Designing a nanobody against a Pseudomonas DUF2188 protein

The surface that the nanobody covered on this DUF2188 domain-containing protein from Pseudomonas consisted of a helix, a neighbouring strand and the loops around them. The helix mixed acidic side chains with small or nonpolar ones, while the strand offered leucines and an accessible backbone edge. All structures and outcomes described here were computed, and none was measured in the laboratory.

Target sequence: MNTYRIERTSTGWAMFRARNTRPTIEAFTKEELITMAAELLAGKNASIRIKNTNGTFQELRLQTWREESPDREGQIQETRR

Starting nanobody sequence: QVQLVESGGGLVQAGDSLRLSCAASGRTFGRYIMGWFRQALGKEREFVAVITGSRPATYYTDSVKGRFTISRDNAKNTVYLQMNSLKPEDTAVYYCARFEIRSGDGSLRRRPEEYWGQGTQVTVSS

A model of the two together, with the target as the first chain:
């Protein structure tokens, strides 16, 4: 699973991959950045920690429509069904 | 030129459910991401949920995952937020937003066009 963080910058907001110091994407507003991140990461297993301007955090969790996840032993579906 | 009108807010008790609607009027076309954001008194606006366009994926903030569901009815040009098991900390003004994403070469542009509704109040008493 890839992890990302979203933080305020001197020119707006940026998303960084885990420990990277170079941004993956940048935007002027937090909301704009979050939607760009959602589009970029659509269908991927990722988590994002958003650092608000007051220092608090908000976690964004991916929720996909993938039907192949019907069972955690899902690889087991073909073995038991 | 797009106008977004939220509705469905109100005063409810903890444990109740509400369904918010966001109807778009006016004319825009193309790929959009729609989302719900909320702002409680004295706090900065926070992300609640988004739904992507062509290959719909949904994303939620942790505090609402499992309780809230975002959905879209393209025929009605409307996005919904079904809110179950409401808690007092869900009290906020809920805003619907639409973000236009131009995708000539990768769908990420520095400044997508943003449209915001006026908000609908949700108050959850204990």
């Amino acid at each position: 699973m890839n992890t990302y963080r979203i933080e305020r910058t001197s020119t707006g907001w940026a998303m960084f991959r885990a420990r990277n110091t170079r941004p993956t994407i940048e935007a002027f507003t937090k909301e704009e950045l979050i939607t760009m991140a959602a589009e970029l990461l659509a269908g991927k297993n990722a988590s994002i920690r958003i650092k608000n301007t007051n220092g608090t955090f908000q976690e964004l969790r991916l929720q996909t429509w993938r039907e192949e996840s019907p069972d955690r032993e899902g690889q087991i579906q073909e073995t038991r069904r | 030129q797009v106008q977004l009108v939220e509705s469905g807010g109100g005063l409810v008790q903890a444990g109740d459910s509400l369904r918010l609607s966001c109807a778009a009027s006016g004319r825009t076309f193309g790929r959009y991401i729609m989302g719900w954001f909320r702002q409680a008194l004295g706090k900065e606006r926070e992300f609640v949920a988004v739904i992507t366009g062509s290959r719909p994926a949904t994303y939620y903030t942790d505090s609402v995952k499992g309780r809230f569901t975002i959905s879209r009815d393209n025929a009605k040009n409307t996005v919904y937020l079904q809110m179950n098991s409401l808690k007092p900390e869900d009290t906020a003004v809920y805003y619907c937003a639409r973000f236009e994403i131009r995708s000539g070469d990768g769908s990420l542009r520095r400044r997508p066009e943003e449209y915001w509704g006026q908000g609908t109040q949700v108050t959850v008493s204990s």

Residues are numbered sequentially along each chain, without an antibody numbering scheme. In the starting design, the nanobody's framework met the beginning of the target's helix and part of its strand. Of the binder's three variable loops, CDR1 reached the target's Glu39, CDR2 lay between helix and strand, and CDR3 ran along the helix from Phe28 to Leu40. A script chose the edits, each time applying them to the best design so far.

Trial 1 made Arg110His and Arg111Asn in CDR3, and the pair was predicted to be harmless. The binder's Arg111 had rested against the target's Phe28, whereas the shorter asparagine only brushed Glu32. Position 110 stayed at the fringe, and the binder's Pro112 lost contact with the target's Glu32. Apparently these contacts contributed little. With no gain, the edits were set aside.

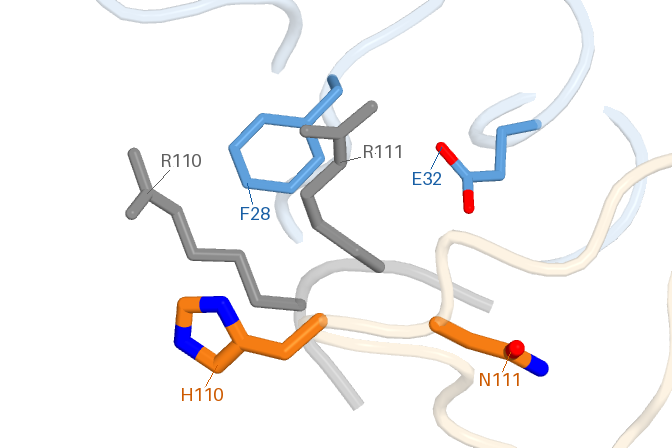
Arg110His and Arg111Asn near the target's Phe28 and Glu32, with old side chains in gray, new ones in orange and target residues in blue. Each close-up shows one of several predicted models, with close polar atoms joined by dashes; the text follows the consensus of the predictions, so the two can differ.

Trial 2 combined Arg55Ser in CDR2 with Arg111Tyr and Pro112Lys in CDR3, and was expected neither to help nor to hurt. The binder's Arg55 had made no lasting contact, while Arg111 and Pro112 had touched the target's Phe28, Glu32 and Met36. The variant could not be placed reliably on the target, so its contacts offered no explanation. The starting design stayed.

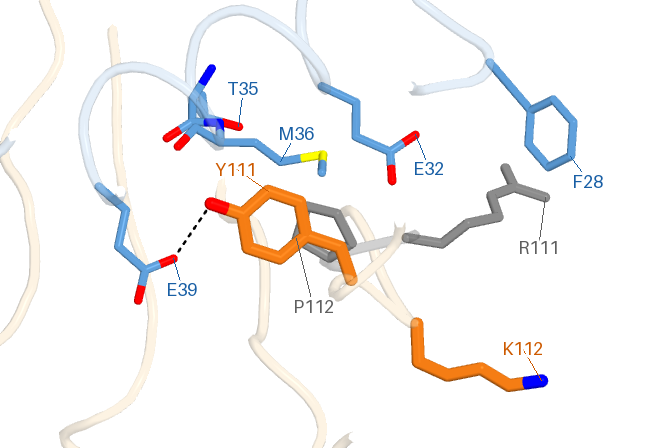
Arg111Tyr and Pro112Lys with target residues Phe28, Glu32, Thr35, Met36 and Glu39.

In trial 3, Thr58Phe, Leu108Met and Arg111Leu left predicted binding about level. The binder's residue 58 went from grazing the target's Gln63 to sharing a backbone hydrogen bond with it, a bond that does not directly involve the new ring. Met108 leaned on the target's Met36 where leucine had met Leu40. Leu111 gave up the target's Phe28, and the binder's Pro112 again left Glu32. Gains and losses may have cancelled, and nothing was kept.

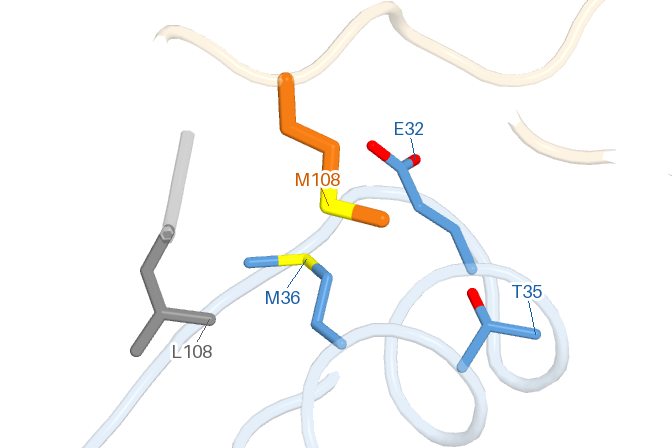
Leu108Met near the target's Glu32, Thr35 and Met36, with the old binder superimposed on the new pose.

Trial 4 introduced Leu108Ala and Arg111Ile, which were predicted to be harmless but no improvement. Both shortened side chains that had reached the target, at Leu40 and Phe28 respectively. The variant's placement was too uncertain to show what replaced those contacts, and it was dropped.

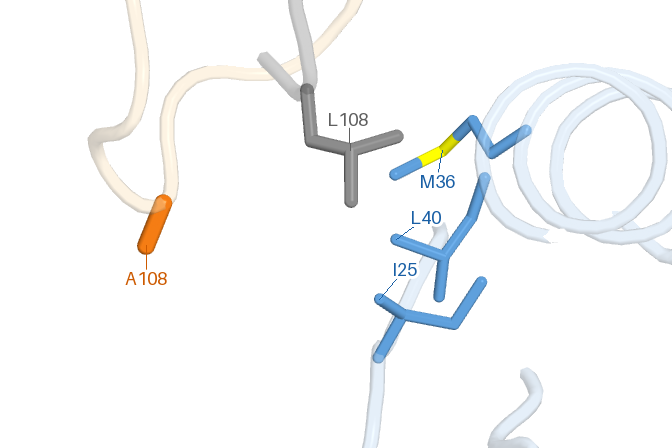
Leu108Ala near the target's Ile25, Met36 and Leu40, with the variant superimposed on the earlier design's pose.

Leu108Ala, Arg111Val and Pro112Asn made up trial 5, and the expected effect was again neutral. The binder's Ala108 and Asn112 held no consistent contact, Val111 lay against the target's Glu32, and the binder's Arg31 lost its salt bridge to Glu39. That so much could go without a penalty suggested that this stretch of CDR3 had been contributing little. The starting design remained the best so far.

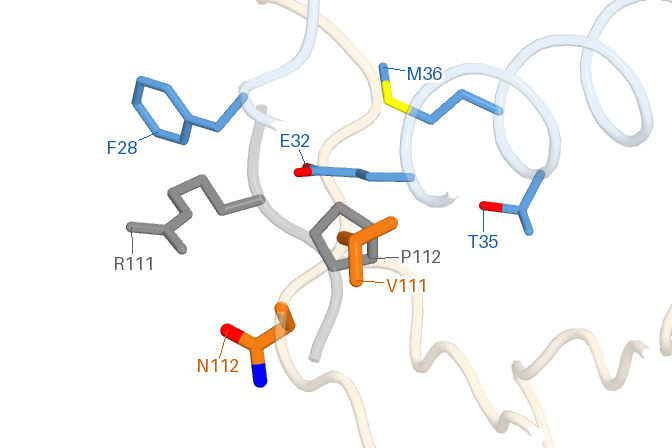
Arg111Val and Pro112Asn beside the target's Phe28, Glu32, Thr35 and Met36.

Trial 6 brought together Tyr59Met, Glu100Asp and Pro112Phe, a set expected to help. The binder's Tyr59 had hydrogen-bonded to the target's backbone at Ala38, Leu41 and Ala42. Methionine gave up those bonds but kept the nonpolar contacts with Ala38, Leu60 and Leu62, a patch that a flexible, oily side chain may fit well. Phe112 covered the target's Glu32 and Met36 as proline had, though with a larger surface. Residue 100 had no stable contact in either form. The target's Glu39 traded the binder's Arg31 and Ile33 for a salt bridge with Arg102. No edit could be credited alone, and all three were carried forward.

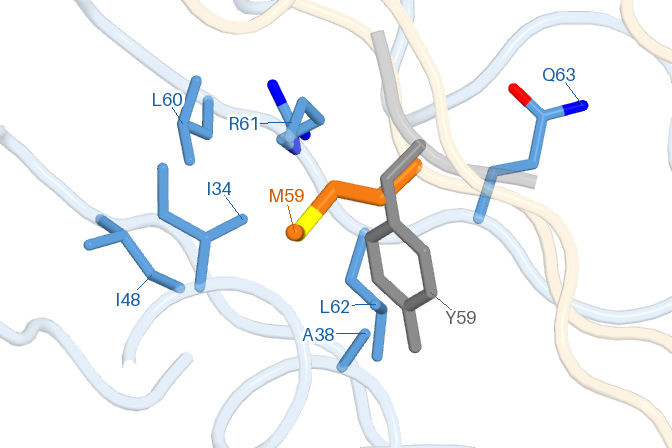
Tyr59Met among the target's Ile34, Ala38, Ile48, Leu60, Arg61, Leu62 and Gln63.

In trial 7, the CDR2 edits Ala57Ser and Thr58Asn were predicted to be helpful. Serine kept alanine's contact with the target's Ala42, reached Leu62, and used its hydroxyl to bond to the backbone of Gly43. Asn58 retained the backbone bond to the target's Gln63 and added contact with Trp65. As the nanobody resettled, its Thr52 and Arg55 met the target's Ala42, and its Ile33 regained Glu39 while Arg102 let go. Closer seating of CDR2 was a plausible cause of the gain, and this became the best design so far.

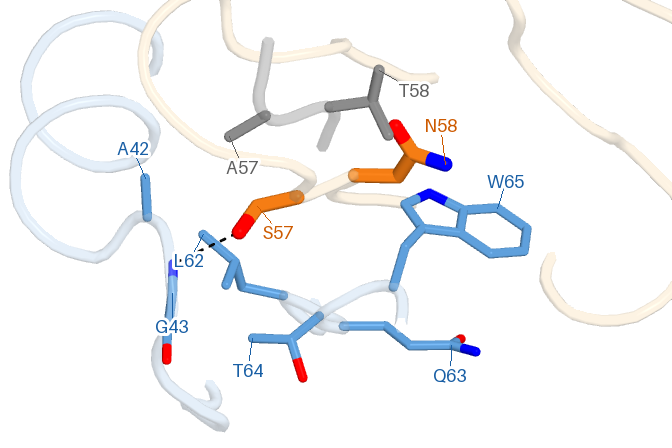
Ala57Ser and Thr58Asn with the target's Ala42, Gly43, Leu62, Gln63, Thr64 and Trp65.

Trial 8 tested Gly53Trp, Phe99Leu and Arg111Pro, which together were expected to hurt. The binder's Phe99 had spanned the target's Glu31 and Thr35, but the smaller leucine reached only Thr35. Pro111 remained peripheral, as the arginine had been. New hydrogen bonds from the binder's backbone at 53 and 54 to the target's Glu39 evidently did not compensate, and the variant was discarded.

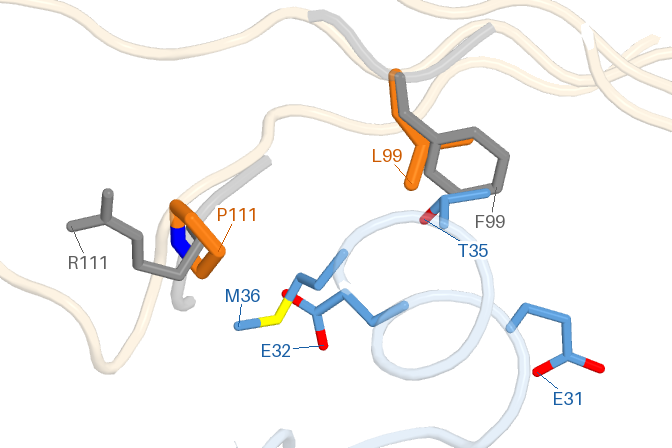
Phe99Leu and Arg111Pro beside the target's Glu31, Glu32, Thr35 and Met36.

Trial 9 joined Arg55Asp to Phe99Leu and Arg111Pro, and the prediction was that this would be very harmful. The binder's long Arg55 had lain across the target's Ala42 and Gly43, whereas aspartate scarcely reached Ala42 and brought negative charge toward an acidic helix. Leu99 again missed the target's Glu31, and Pro111 only skimmed Glu32. The trial 7 design stood.

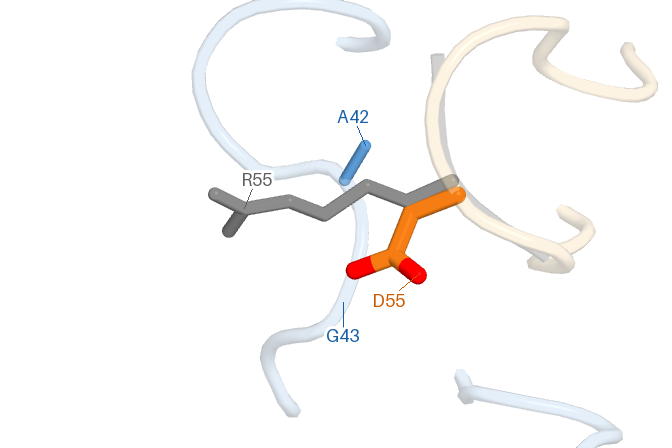
Arg55Asp next to the target's Ala42 and Gly43.

Pro56Gly and Asn58Ile, in trial 10, were predicted to be harmful. Glycine kept backbone bonding to the target's Trp65 but lost the proline ring's contact with it, while Ile58 preserved the contacts of asparagine. The nanobody moved, gaining contacts with the target's Ile34 and Glu39 through Met59 and Arg102, but its Ile33 left Glu39 and its Thr52 left Ala42. Exchanging a rigid residue for the most flexible one may have loosened CDR2. Neither edit was retained.

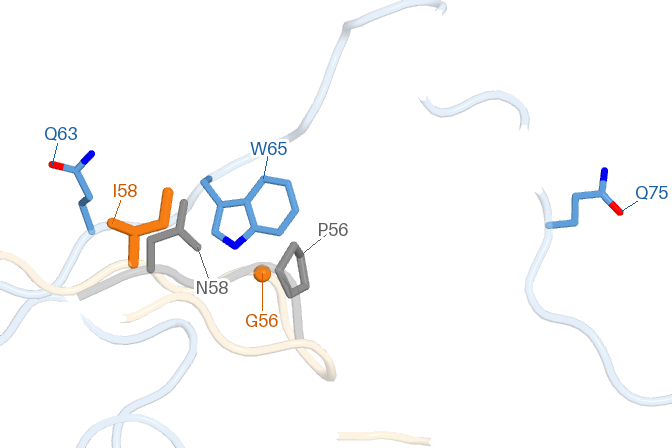
Asn58Ile and Pro56Gly near the target's Gln63, Trp65 and Gln75.

Trial 11 made Asn58Ser, Leu108Thr and Phe112Leu, and these were expected to hurt. Ser58 kept the backbone bond to the target's Gln63 but fell short of Trp65. Leu112 still touched the target's Thr35 and Met36, though a backbone hydrogen bond replaced the ring's contact with Glu32. The previously idle position 108 gained a backbone bond to the target's Glu26. In the altered pose, the binder's Thr52 and Arg55 both left Ala42. Lost side-chain contact probably outweighed the added bonds, and the edits were rejected.

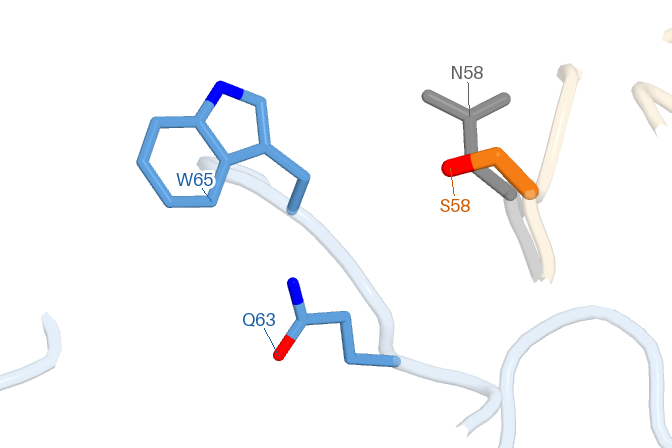
Asn58Ser beside the target's Gln63 and Trp65.

For trial 12, the edits were Arg31Gly, Ser54Arg and Arg111Tyr, with a harmful result predicted. The binder's Ser54 had hydrogen-bonded to the target's Glu39, and arginine, despite its complementary charge, found no steady partner. Positions 31 and 111 lost their faint contacts, and the binder's Thr52 and Arg55 again slid off the target's Ala42. A disturbed CDR2 may have been responsible. The best design so far was unchanged.

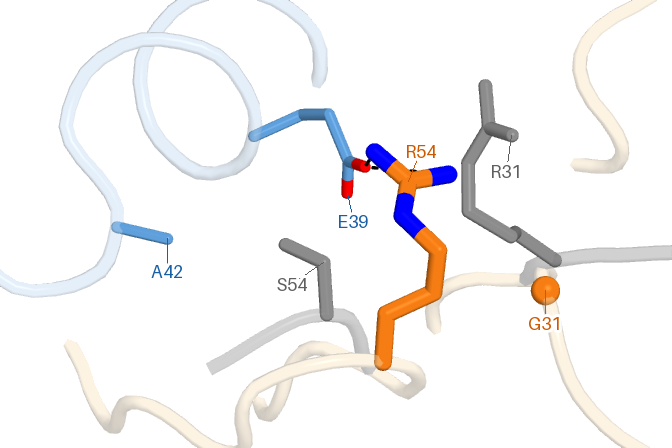
Ser54Arg and Arg31Gly near the target's Glu39 and Ala42.

Trial 13 applied Phe99Leu and Arg111Pro on their own, and the pair was expected to hurt badly. Leu99 reached only the target's Thr35, Pro111 stayed marginal, and a change in pose took the binder's Phe112 off Met36. This pair was thus enough for a large loss without the Arg55Asp of trial 9, and Gly53Trp seemed to have softened the damage in trial 8. The variant was set aside.

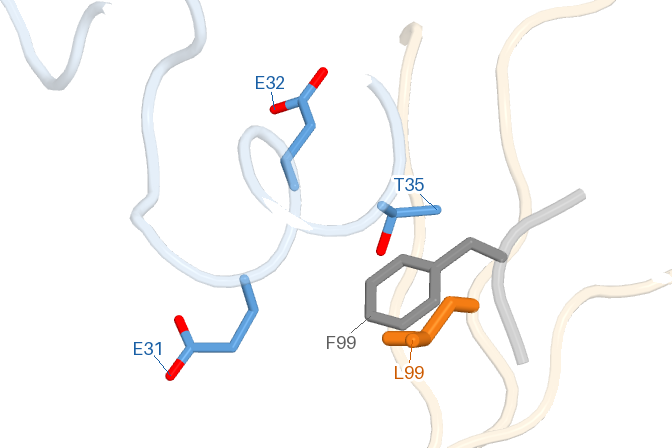
Phe99Leu with the target's Glu31, Glu32 and Thr35.

In trial 14, Thr52Val, Asn58Ile and Arg111Pro were predicted to be helpful. Valine resembles threonine in shape but lacks the hydroxyl, and it kept the target's Ala38 while exchanging Ala42 for Glu39. Ile58 held the backbone bond to the target's Gln63 without touching Trp65. Pro111 now rested on the target's Met36, and the binder's Arg110 reached Phe28, although its Ser54 lost Glu39 and its Arg55 lost Ala42. Better nonpolar contact along the helix may explain the gain. Since Ile58 and Pro111 could belong to an improved design, suspicion for the earlier losses fell more on Pro56Gly and Phe99Leu. All three edits were carried forward.

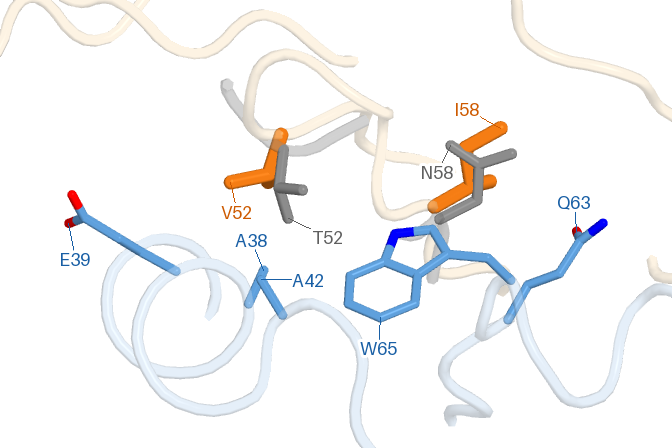
Asn58Ile and Thr52Val with the target's Ala38, Glu39, Ala42, Gln63 and Trp65.

Trial 15 combined Ile33Val, Arg102Asp and Glu114Ile, which were predicted to be harmless. Val33 touched the target's Thr35 and Glu39 just as isoleucine had, and residue 102 stayed out of the interface. Ile114 replaced a like-charge encounter with the target's Glu32 by direct contact. The nanobody also shifted, so that its Val52 gained Ala42 and its Ile101 gained Glu39, while its residues 110, 111 and 112 lost Phe28, Met36 and Thr35 respectively. These changes may have offset one another, and the edits were not adopted.

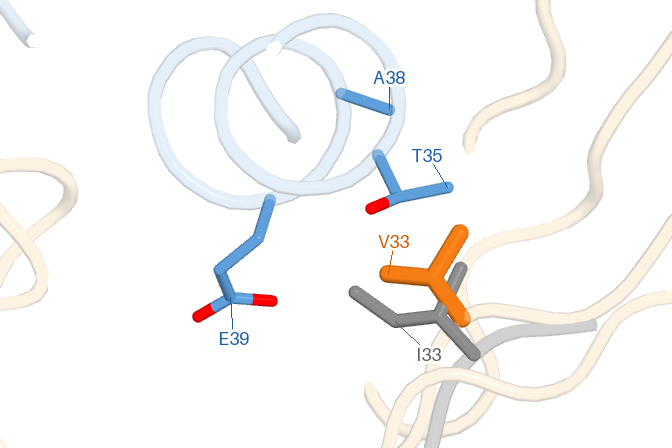
Ile33Val near the target's Thr35, Ala38 and Glu39, with the old binder superimposed on the new pose.

Val52Ala, Arg55His and Phe99Tyr, in trial 16, were expected to hurt severely. Alanine lost valine's hold on the target's Ala38 and hardly reached Glu39, and histidine gave up arginine's contact with Trp65. Tyr99 touched more of the target's helix than phenylalanine had, adding Glu31 and Glu32 to Thr35, but the binder moved and its Arg110 and Pro111 left Phe28 and Met36. Either the smaller CDR2 side chains or the added hydroxyl could have been at fault, and the variant was discarded.

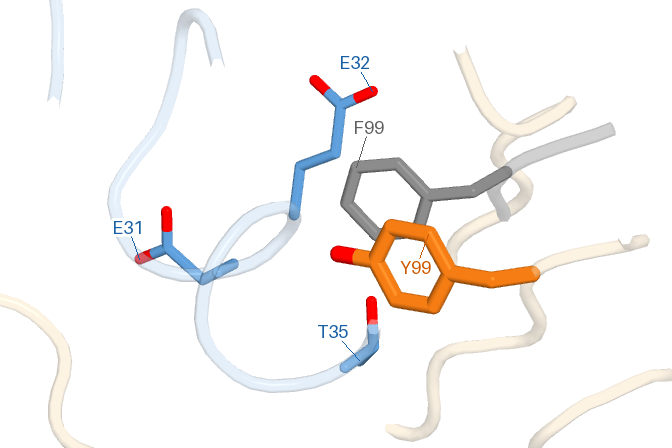
Phe99Tyr beside the target's Glu31, Glu32 and Thr35.

The best design overall was that of trial 14, which was predicted to bind far better than the start and had a confidently modelled interface. It carried Thr52Val, Ala57Ser, Thr58Ile, Tyr59Met, Glu100Asp, Arg111Pro and Pro112Phe.

Final nanobody sequence: QVQLVESGGGLVQAGDSLRLSCAASGRTFGRYIMGWFRQALGKEREFVAVIVGSRPSIMYTDSVKGRFTISRDNAKNTVYLQMNSLKPEDTAVYYCARFDIRSGDGSLRRPFEEYWGQGTQVTVSS

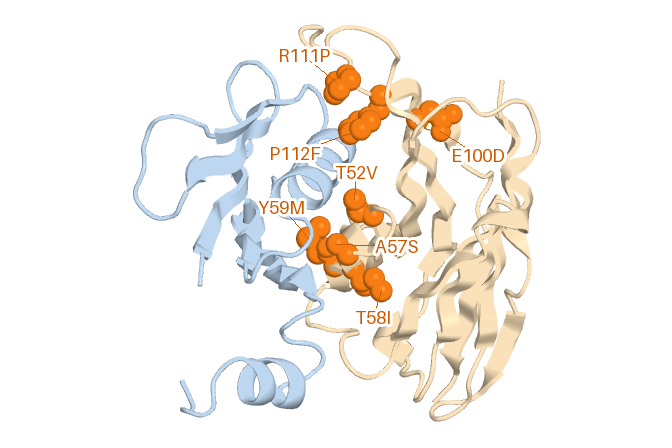
The whole final complex, with the target in pale blue, the binder in pale orange and side chains that differ from the start as orange spheres.

Against this target, the predictions favored nonpolar cover for the helix and backbone pairing with the strand. On the helix, that meant phenylalanine at binder position 99 over the target's Thr35, proline and phenylalanine at 111 and 112 around Met36, and valine at 52 against Ala38. In CDR2, they favored methionine at 59 among the target's Ala38, Leu60 and Leu62, and a small hydroxyl side chain at 57 for the backbone of Gly43. Binder residues 58, 60 and 62 paired through their backbones with the target's Gln63, Arg61 and Glu59. The unedited framework supplied further anchors, with Glu44 at the target's Lys30, Phe47 at Ile34 and Leu60, and Phe37 and Trp116 at Glu31.

The predictions disfavored every set of edits that replaced the binder's Phe99, as well as those that put glycine at 56, arginine at 54, or smaller residues at 58 and 112 together. Because edits came in groups, these preferences remain inferences. Additional hydrogen bonds or complementary charges did not ensure a predicted gain, and the favored designs were those that kept both CDR2 and CDR3 seated closely on the target.